# Designing a minibinder for a YchJ-like domain

The target is a bacterial YchJ-like middle NTF2-like domain-containing protein.

Target sequence: MLKPCPCGTGINFETCCQPHLLGLEKPDSAEKLLRSRYTAFVAGEIDYICNTHHPETRKDLDRNSLKEWSKNSEWKGLEIIQSVAGKSEHENVIEFIAKYQQEGQLHKHHETSLFKRQEDQWYFFDVQKNLPIKNEDQIGRNDPCRCGSGKKFKKCCFKK

Starting binder sequence: QNFKFLKKYSKEQIKAMEAGIKGINEYLDKHPGISKKKLDKALFILWRILRRNLGMEDLTEKEFFSYFKYRQKEFKKEKKKQ

This is the structural model for those sequences.
Amino acid sequence: MLKPCPCGTGINFETCCQPHLLGLEKPDSAEKLLRSRYTAFVAGEIDYICNTHHPETRKDLDRNSLKEWSKNSEWKGLEIIQSVAGKSEHENVIEFIAKYQQEGQLHKHHETSLFKRQEDQWYFFDVQKNLPIKNEDQIGRNDPCRCGSGKKFKKCCFKK
Amino acid sequence: QNFKFLKKYSKEQIKAMEAGIKGINEYLDKHPGISKKKLDKALFILWRILRRNLGMEDLTEKEFFSYFKYRQKEFKKEKKKQ
């Protein structure tokens, strides 16, 4: 059994990302879409990456750059920092780090991106550069809370 | 069958490759109408993951597909015994 899936869920690849990459099942959440697109980078499935990009923003894709990034990288993992609803249940904003190594050097690709559901299918829409999800975006869950309580952020103001 | 290239890999890497191949064969068994295009895609996906994520970067397409065909034949023999 190929374990675990490259996307980091701890679930076997054949029941995690493989059905999505093969077009047998559509991801039913923005997070599952993100994980499947990450695994597509690992597997060199550039068509999947392009086809799951929202039609309104797809024209900005550089297919050759995606192919070279996928091919020239040793992928080291995906970490989802935060996932929150956008304007509606059809939008989700996800902050994540994709780690990859090139020529022996580790790179951390840190991105906050908008995902949209259209016609019951999730798409990657666009990078949300410098868009704070909330004031708490600049503070980690384990960081001291800014309210002065002395508690970790996740056990204080984040819980709200 | 003697697959000399397997000497380059750990027991864990070989087990992962065999598990992936078994997963594809089980999928084929459940979906006999699957297109050749989708089968080829599943095989290329597994091959690239083995190379890029499981440290089998020297695994050639020829080696992988030859080994897949060998394991597929063995899978079919075991199904007939059941």
């Amino acid at each position: 059994m190929l374990k675990p899936c490259p996307c980091g869920t701890g679930i076997n690849f054949e029941t995690c990302c493989q059905p999505h990459l093969l077009g047998l099942e559509k991801p039913d959440s923005a997070e599952k879409l993100l994980r499947s697109r990450y695994t597509a980078f690992v597997a060199g499935e550039i068509d999947y990456i392009c086809n799951t990009h929202h039609p309104e923003t797809r024209k900005d894709l550089d297919r050759n750059s995606l192919k070279e990034w996928s091919k020239n990288s040793e992928w080291k993992g995906l970490e989802i920092i935060q996932s929150v609803a956008g304007k509606s249940e059809h939008e989700n904003v996800i902050e994540f780090i994709a780690k990859y190594q090139q020529e022996g050097q580790l790179h951390k690709h840190h991105e906050t991106s908008l995902f949209k559901r259209q016609e019951d299918q999730w798409y990657f829409f666009d990078v949300q550069k410098n868009l704070p999800i909330k004031n708490e975006d600049q503070i980690g869950r384990n960081d001291p809370c800014r309210c002065g309580s002395g508690k970790k952020f996740k056990k204080c103001c984040f819980k709200k | 069958q003697n697959f000399k290239f397997l000497k380059k890999y750990s027991k864990e890497q070989i087990k992962a490759m065999e598990a992936g191949i078994k997963g594809i064969n089980e999928y084929l068994d459940k979906h006999p109408g699957i297109s050749k295009k989708k089968l080829d895609k599943a095989l290329f996906i597994l091959w690239r993951i083995l190379r890029r994520n499981l440290g089998m970067e020297d695994l050639t397409e020829k080696e992988f597909f030859s080994y897949f065909k060998y394991r597929q034949k063995e899978f079919k023999k075991e199904k007939k015994k059941q």

All structures here are computed, and every verdict on binding is a prediction from a modelled interface, not a measurement.

## I49V

What happens when Ile49, in the binder's third helix, is shortened to valine?

The variant scores level with the starting design, which remains the current lead. Isoleucine rests against the target's Pro6, Phe13 and Ala43, and valine keeps Pro6 and Phe13. The binder shifts, bringing its Leu46 to the target's Phe13 while its Lys41 lets go of the target's Leu21 and Leu22. Gains and losses appear to cancel.

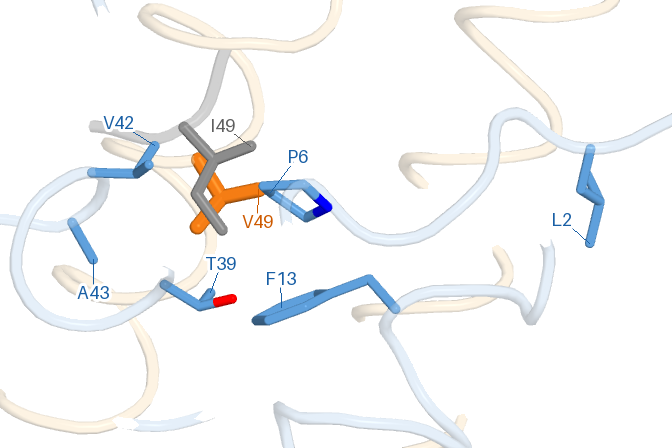
I49V near the target's Pro6, Phe13 and Ala43, with the old side chain in gray, the new one in orange and target residues in blue. Only one of the repeated predictions is pictured each time, with dashes for its possible hydrogen bonds; a bond that most other predictions lack is treated as absent in the text.

## K15Y

How does a tyrosine fare in place of Lys15, in the binder's second helix?

The modelled interaction is essentially unchanged, and the change is set aside. Lysine only grazes the target's Met1, whereas tyrosine lies against the target's Leu2. An aromatic ring suits a leucine neighbour, but this contact near the chain's end seems to add little.

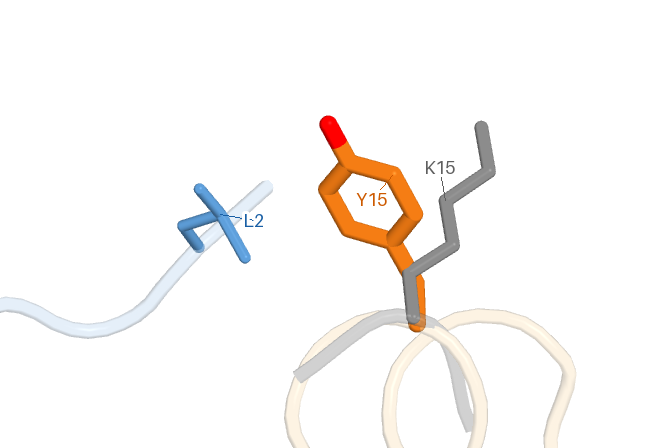
K15Y beside the target's Leu2.

## K38Q + L54R

What comes of putting glutamine at 38 and arginine at 54, both in the binder's third helix?

This variant scores above the starting design and becomes the current lead. Gln38 gives up most of the lysine's contact with the target's Leu24. At 54, a leucine that hardly reached the target's Leu2 becomes an arginine that hydrogen-bonds to the backbone of the target's Pro4. The binder's Arg52 also gains a backbone-to-backbone hydrogen bond with the target's Trp75. The new bonds may explain the gain, but neither change is tested alone.

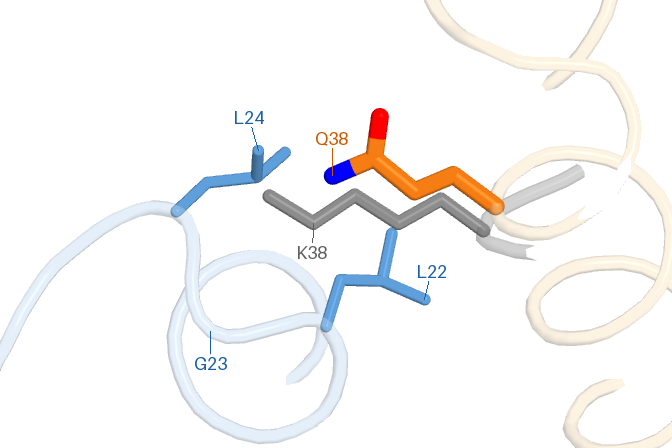
K38Q with the target's Leu22, Gly23 and Leu24.

## I24M + R54L

What if the binder's Ile24 becomes methionine while position 54 returns to leucine?

The modelled interaction gets weaker, so the current lead stands. Both side chains at 24, in the second helix, only skim the target around Gln18. Leu54 cannot make the arginine's hydrogen bond to the backbone of the target's Pro4 and finds no lasting partner. That loss is a plausible cause, though the methionine may share in it.

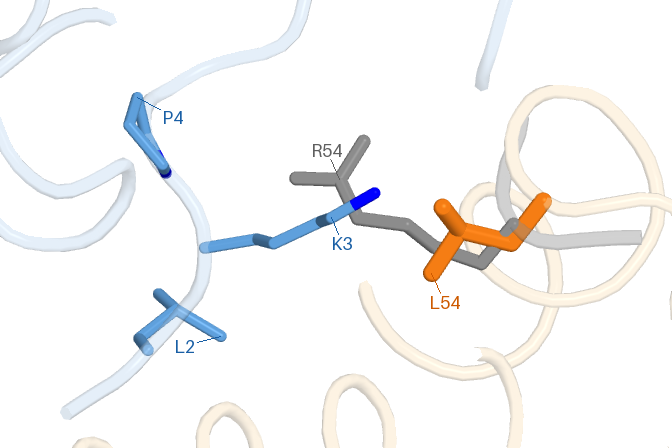
R54L near the target's Leu2, Lys3 and Pro4.

## N53H

How does histidine compare with asparagine at position 53 of the binder's third helix?

Histidine scores above it and is carried forward. Both residues sit against the target's Pro6 and Val42, and histidine actually drops a hydrogen bond to the backbone of the target's Trp75. Next door, the binder's Arg54 gains one to the backbone of the target's Lys3. The ring may cover the nonpolar Pro6 and Val42 better than a small amide does.

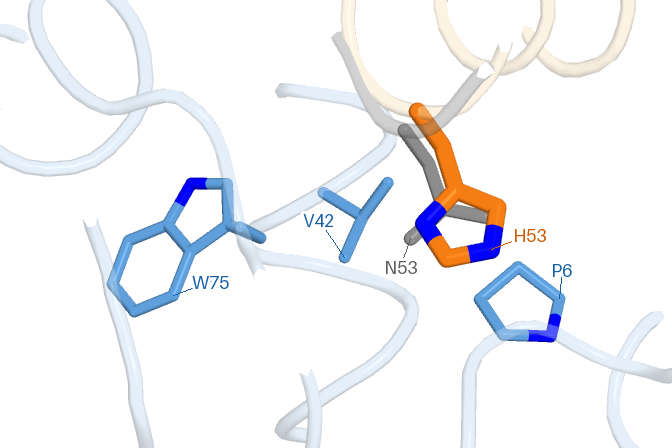
N53H with the target's Pro6, Val42 and Trp75.

## G20A

What does a methyl group do at Gly20, in the binder's second helix?

The variant scores below the current lead and is dropped. Glycine lies lightly against the target's Met1, Leu2 and Glu14. Alanine makes firmer contact with Leu2, but the binder's His53 loses the target's Val42. Although alanine generally stabilizes helices, in this pose even a methyl may nudge the partners out of alignment.

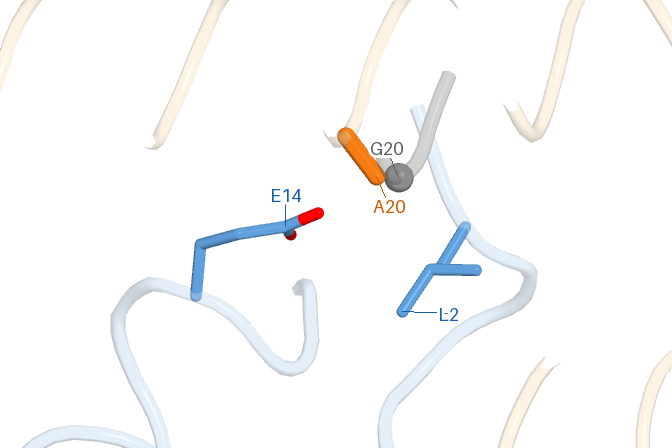
G20A beside the target's Leu2 and Glu14.

## I49S

What follows when the binder's Ile49 becomes serine?

The modelled interaction gets much weaker. Serine abandons the target's Pro6 and Phe13 and only brushes its Glu45. The binder moves, and new contacts from its Ile24 and Tyr27 do not compensate for the losses, which include the hold of its Lys41 on the target's Leu21 and Leu22. A small polar side chain probably leaves this hydrophobic patch poorly covered.

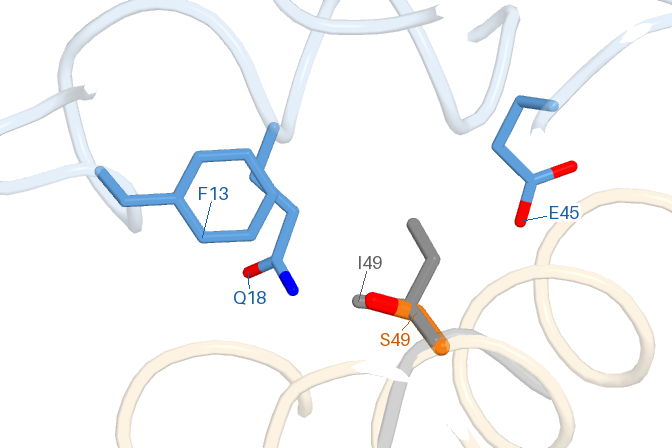
I49S with the target's Phe13, Gln18 and Glu45, the old binder laid onto the new pose.

## G20F + R48F

How does the binder respond to phenylalanines at both 20 and 48?

It scores far below the current lead, and no reliable placement on the target emerges. Arg48, in the third helix, had formed a salt bridge with the target's Glu45 and a hydrogen bond to the backbone of the target's Ala43. Phenylalanine can make neither, and a ring replacing Gly20 could also crowd the interface. Either change might be responsible.

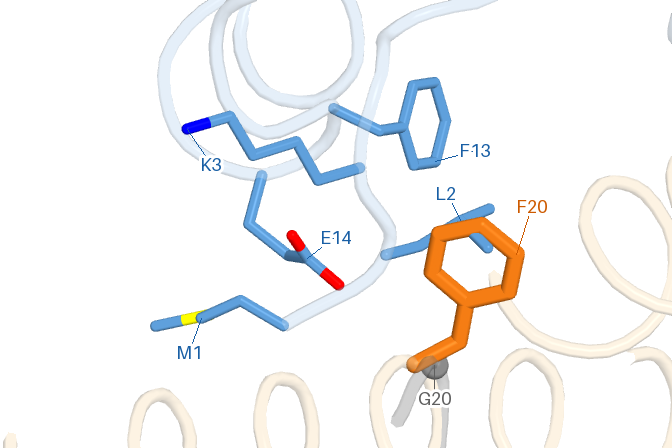
G20F near the target's Leu2, Phe13 and Glu14, the variant laid onto the earlier design's pose.

## I49L

Does it matter whether the binder has isoleucine or leucine at 49?

It does: leucine makes the modelled interaction much weaker. It keeps the target's Phe13 but trades Pro6 for Val42 and Ala43, and the backbone hydrogen bond between the binder's Ala19 and the target's Met1 disappears. Since valine was tolerated and serine was not, the site seems to want a hydrophobic side chain that branches close to the backbone.

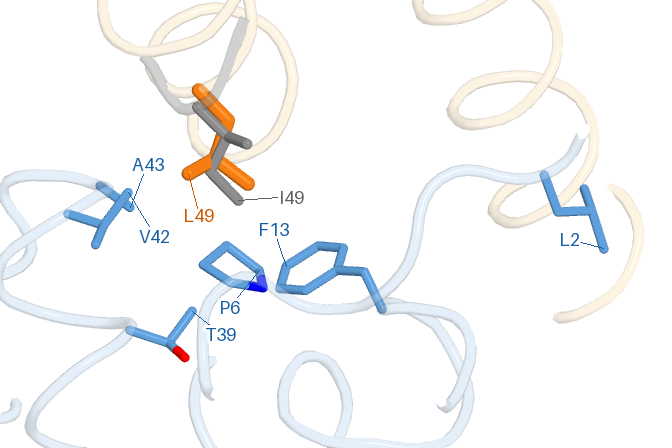
I49L among the target's Pro6, Phe13, Val42 and Ala43.

## A16K

What is the effect of lysine in place of Ala16, in the binder's second helix?

The variant scores about the same and is not kept. Alanine just reaches the target's Leu2, while the longer lysine hydrogen-bonds to the backbone of the target's Lys3. The binder's Arg54 loses its own bond to that backbone, so one donor apparently just replaces another.

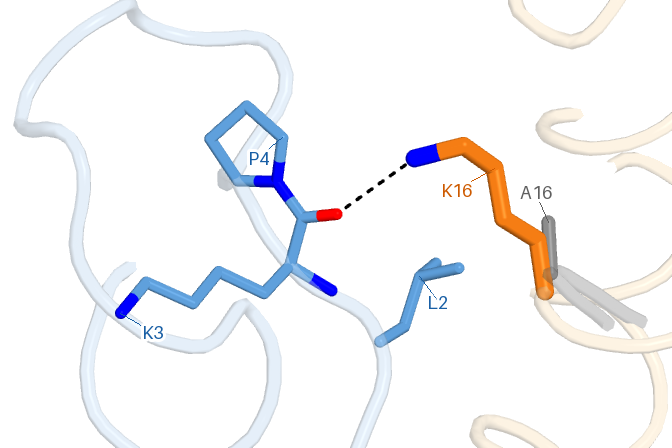
A16K near the target's Leu2, Lys3 and Pro4.

## K41Q + R48Y

What happens when the binder's third helix takes glutamine at 41 and tyrosine at 48?

The variant falls far below the current lead, with no dependable model of the complex. Lys41 and Arg48 both formed salt bridges with the target's Glu45, and they hydrogen-bonded to the target's backbone at Leu21 and Ala43, respectively. Two neutral replacements leave Glu45 without either partner, a likely cost, though their separate shares are unknown.

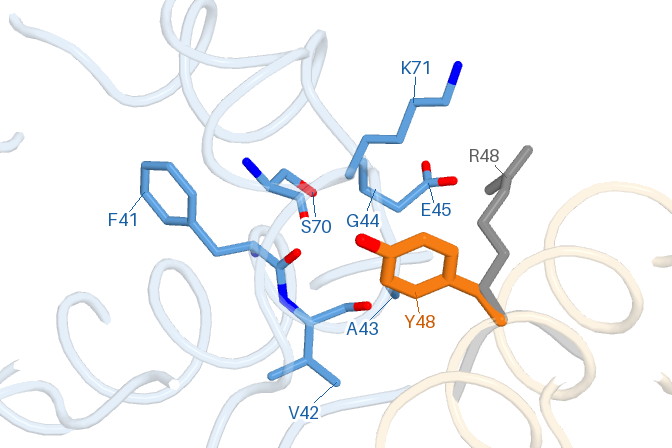
R48Y near the target's Ala43, Gly44 and Glu45, the variant laid onto the earlier design's pose.

## R71E

What does reversing the charge at position 71, in the binder's fourth helix, do?

The modelled interaction gets weaker. Neither arginine nor glutamate keeps any contact with the target, so direct contacts do not explain this. Other parts rearrange: the binder's Ile49 loses the target's Pro6, for example, while its Arg48 gains a hydrogen bond to the backbone of the target's Gly44. An effect through overall charge or the binder's fold is possible.

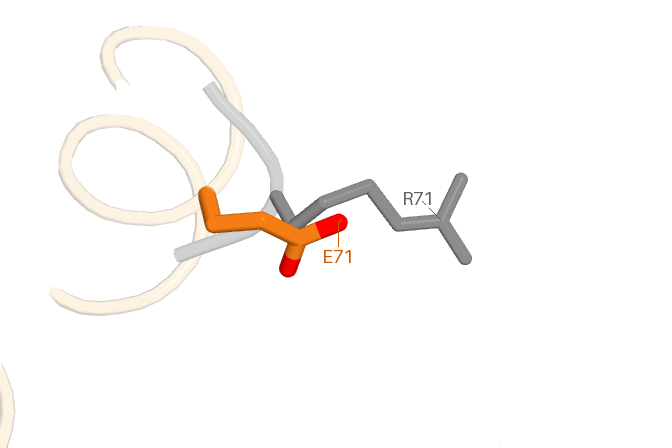
R71E with the old binder laid onto the new pose and no target residue close enough to be drawn.

## Y27D

How does aspartate do in place of Tyr27, in the binder's second helix?

It scores far below the tyrosine. The ring had leaned on the target's Leu24, whereas aspartate hydrogen-bonds to the target's Gln18. The binder's His31 takes up contact with Leu24, but its Ala19 and His53 lose the target's Met1 and Val42. A short, charged side chain appears to be a poor substitute for broad nonpolar cover.

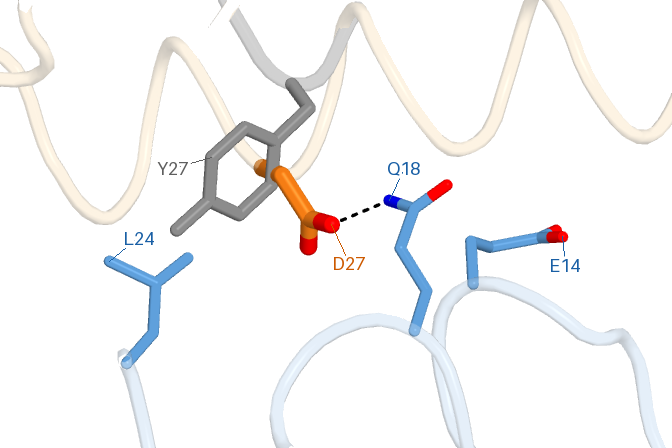
Y27D with the target's Glu14, Gln18 and Leu24.

## Q38W

What if the binder's Gln38 grows into a tryptophan?

The variant scores below the current lead. Tryptophan settles against the target's Leu22 and Leu24, which glutamine only skims. However, the binder's Lys41 loses its salt bridge with the target's Glu45, and its Ile49 loses the target's Pro6. The bulky ring may gain local contact at the expense of the fit farther along the helix.

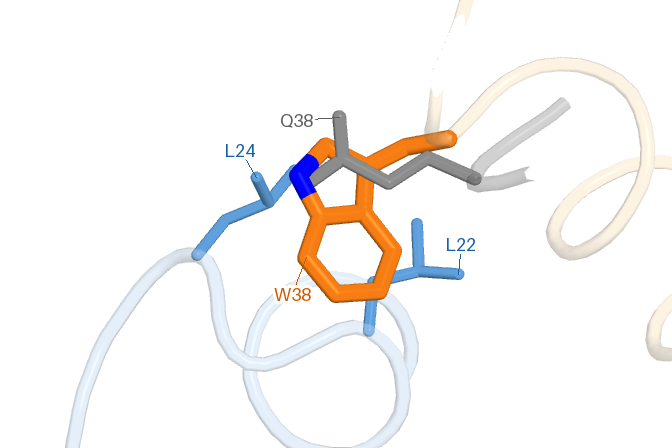
Q38W beside the target's Leu22 and Leu24.

## R48Y + E57R

What results from tyrosine at the binder's position 48 together with arginine at 57, in a loop?

The modelled interaction gets much weaker, and the binder's position becomes uncertain. Glu57 sat near the target's like-charged Glu74, so arginine could in principle relieve a repulsion, but Tyr48 forfeits the salt bridge to the target's Glu45. Every variant that replaces Arg48 has fared this way, which points to that arginine, although each carries a second change.

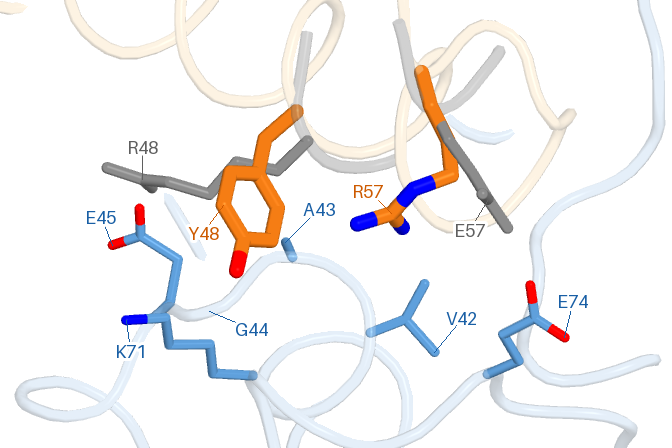
R48Y + E57R with the target's Ala43, Glu45 and Glu74, among other nearby residues.

## H53I

How does the binder fare with isoleucine replacing His53?

The variant scores far above the current lead and takes its place. Histidine lay against the target's Pro6 and Val42, while isoleucine meets Phe13, Val42 and Ala43. The binder shifts, bringing its Ile24 and Ile45 onto the target's Leu22 as its Lys41 releases the target's Leu21 and Leu22. The progression from asparagine through histidine to isoleucine suggests that this nonpolar patch rewards a nonpolar partner.

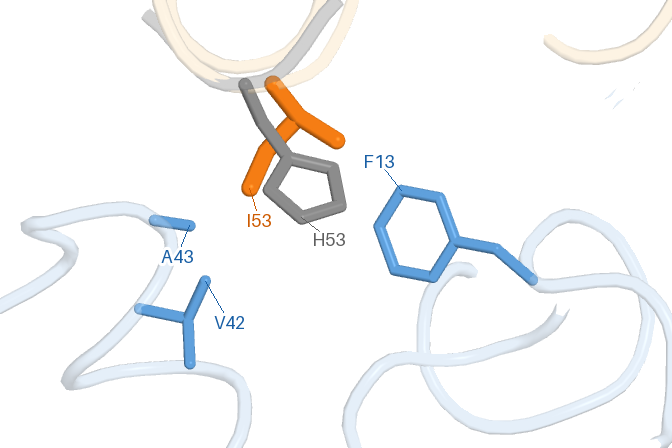
H53I with the target's Phe13, Val42 and Ala43, the old binder laid onto the new pose.

## G20A + R54Y

What do alanine at 20 and tyrosine at 54 do together in the repositioned binder?

The modelled interaction gets stronger, and both changes join the current lead. Ala20 hydrogen-bonds through its backbone to the target's Gln18, which glycine only brushed. Position 54 gives up a salt bridge with the target's Glu14 and a hydrogen bond to the backbone of its Lys3. The tyrosine instead covers the target's Phe13, taking over from the binder's Ile53.

Pairing two aromatic rings is plausibly favorable. G20A alone scored lower in the earlier pose, so either the new setting suits it or the tyrosine outweighs its cost.

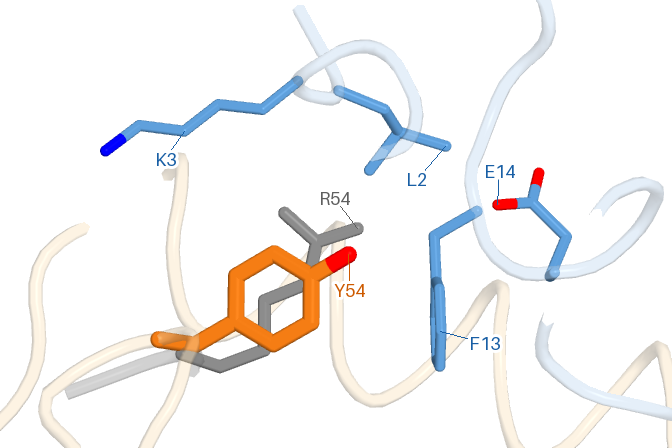
R54Y near the target's Lys3, Phe13 and Glu14.

## A16I

What does isoleucine bring in place of the binder's Ala16?

The variant scores on a par with the current lead and is not adopted. Isoleucine firms up a faint contact with the target's Leu2, and the binder's Ala42 gains the target's Leu22. As with K15Y, extra contact with Leu2 seems to count for little.

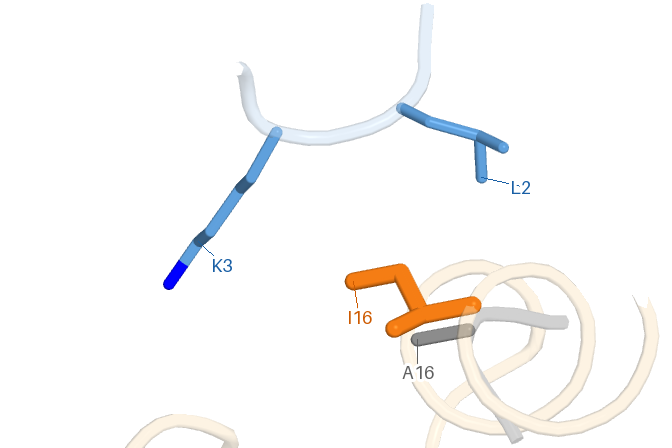
A16I beside the target's Leu2 and Lys3.

## The resulting design

The best design overall carries G20A + K38Q + N53I + R54Y. It scores far above the starting design, and its interface is predicted with confidence.

Final binder sequence: QNFKFLKKYSKEQIKAMEAAIKGINEYLDKHPGISKKQLDKALFILWRILRRIYGMEDLTEKEFFSYFKYRQKEFKKEKKKQ

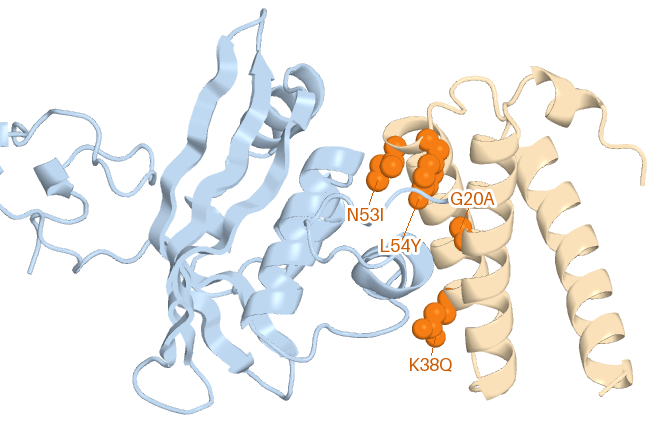
The whole final complex, with the target in pale blue, the binder in pale orange and the side chains that differ from the start as orange spheres.

## What does this target want from a binder?

The predictions chiefly favor nonpolar cover, from the binder's third helix, over the target's Phe13, Leu21, Val42 and Ala43. Binder position 49 does best with isoleucine or valine, and 53 with isoleucine. Tyrosine at 54 adds a ring against Phe13, though it was tried only alongside Ala20, whose backbone bonds to the target's Gln18.

The target's Leu22 and Leu24 form a second hydrophobic patch, met by the binder's Ile24, Tyr27, Ala42, Ile45 and Leu46. Of these, Tyr27 has the clearest support from a single change. Among polar contacts, the models favor keeping the binder's Arg48 opposite the target's Glu45. The binder's Arg52, never varied, hydrogen-bonds to the target's Ser70 and the backbone of its Val42.

The predictions argue against serine or leucine at binder position 49, aspartate at 27, tryptophan at 38 and glutamate at 71. Aromatic rings at 48 also look unfavorable, on the evidence of paired changes. Larger side chains at 15 and 16 bring no predicted gain, so a new contact is best judged together with whatever it displaces.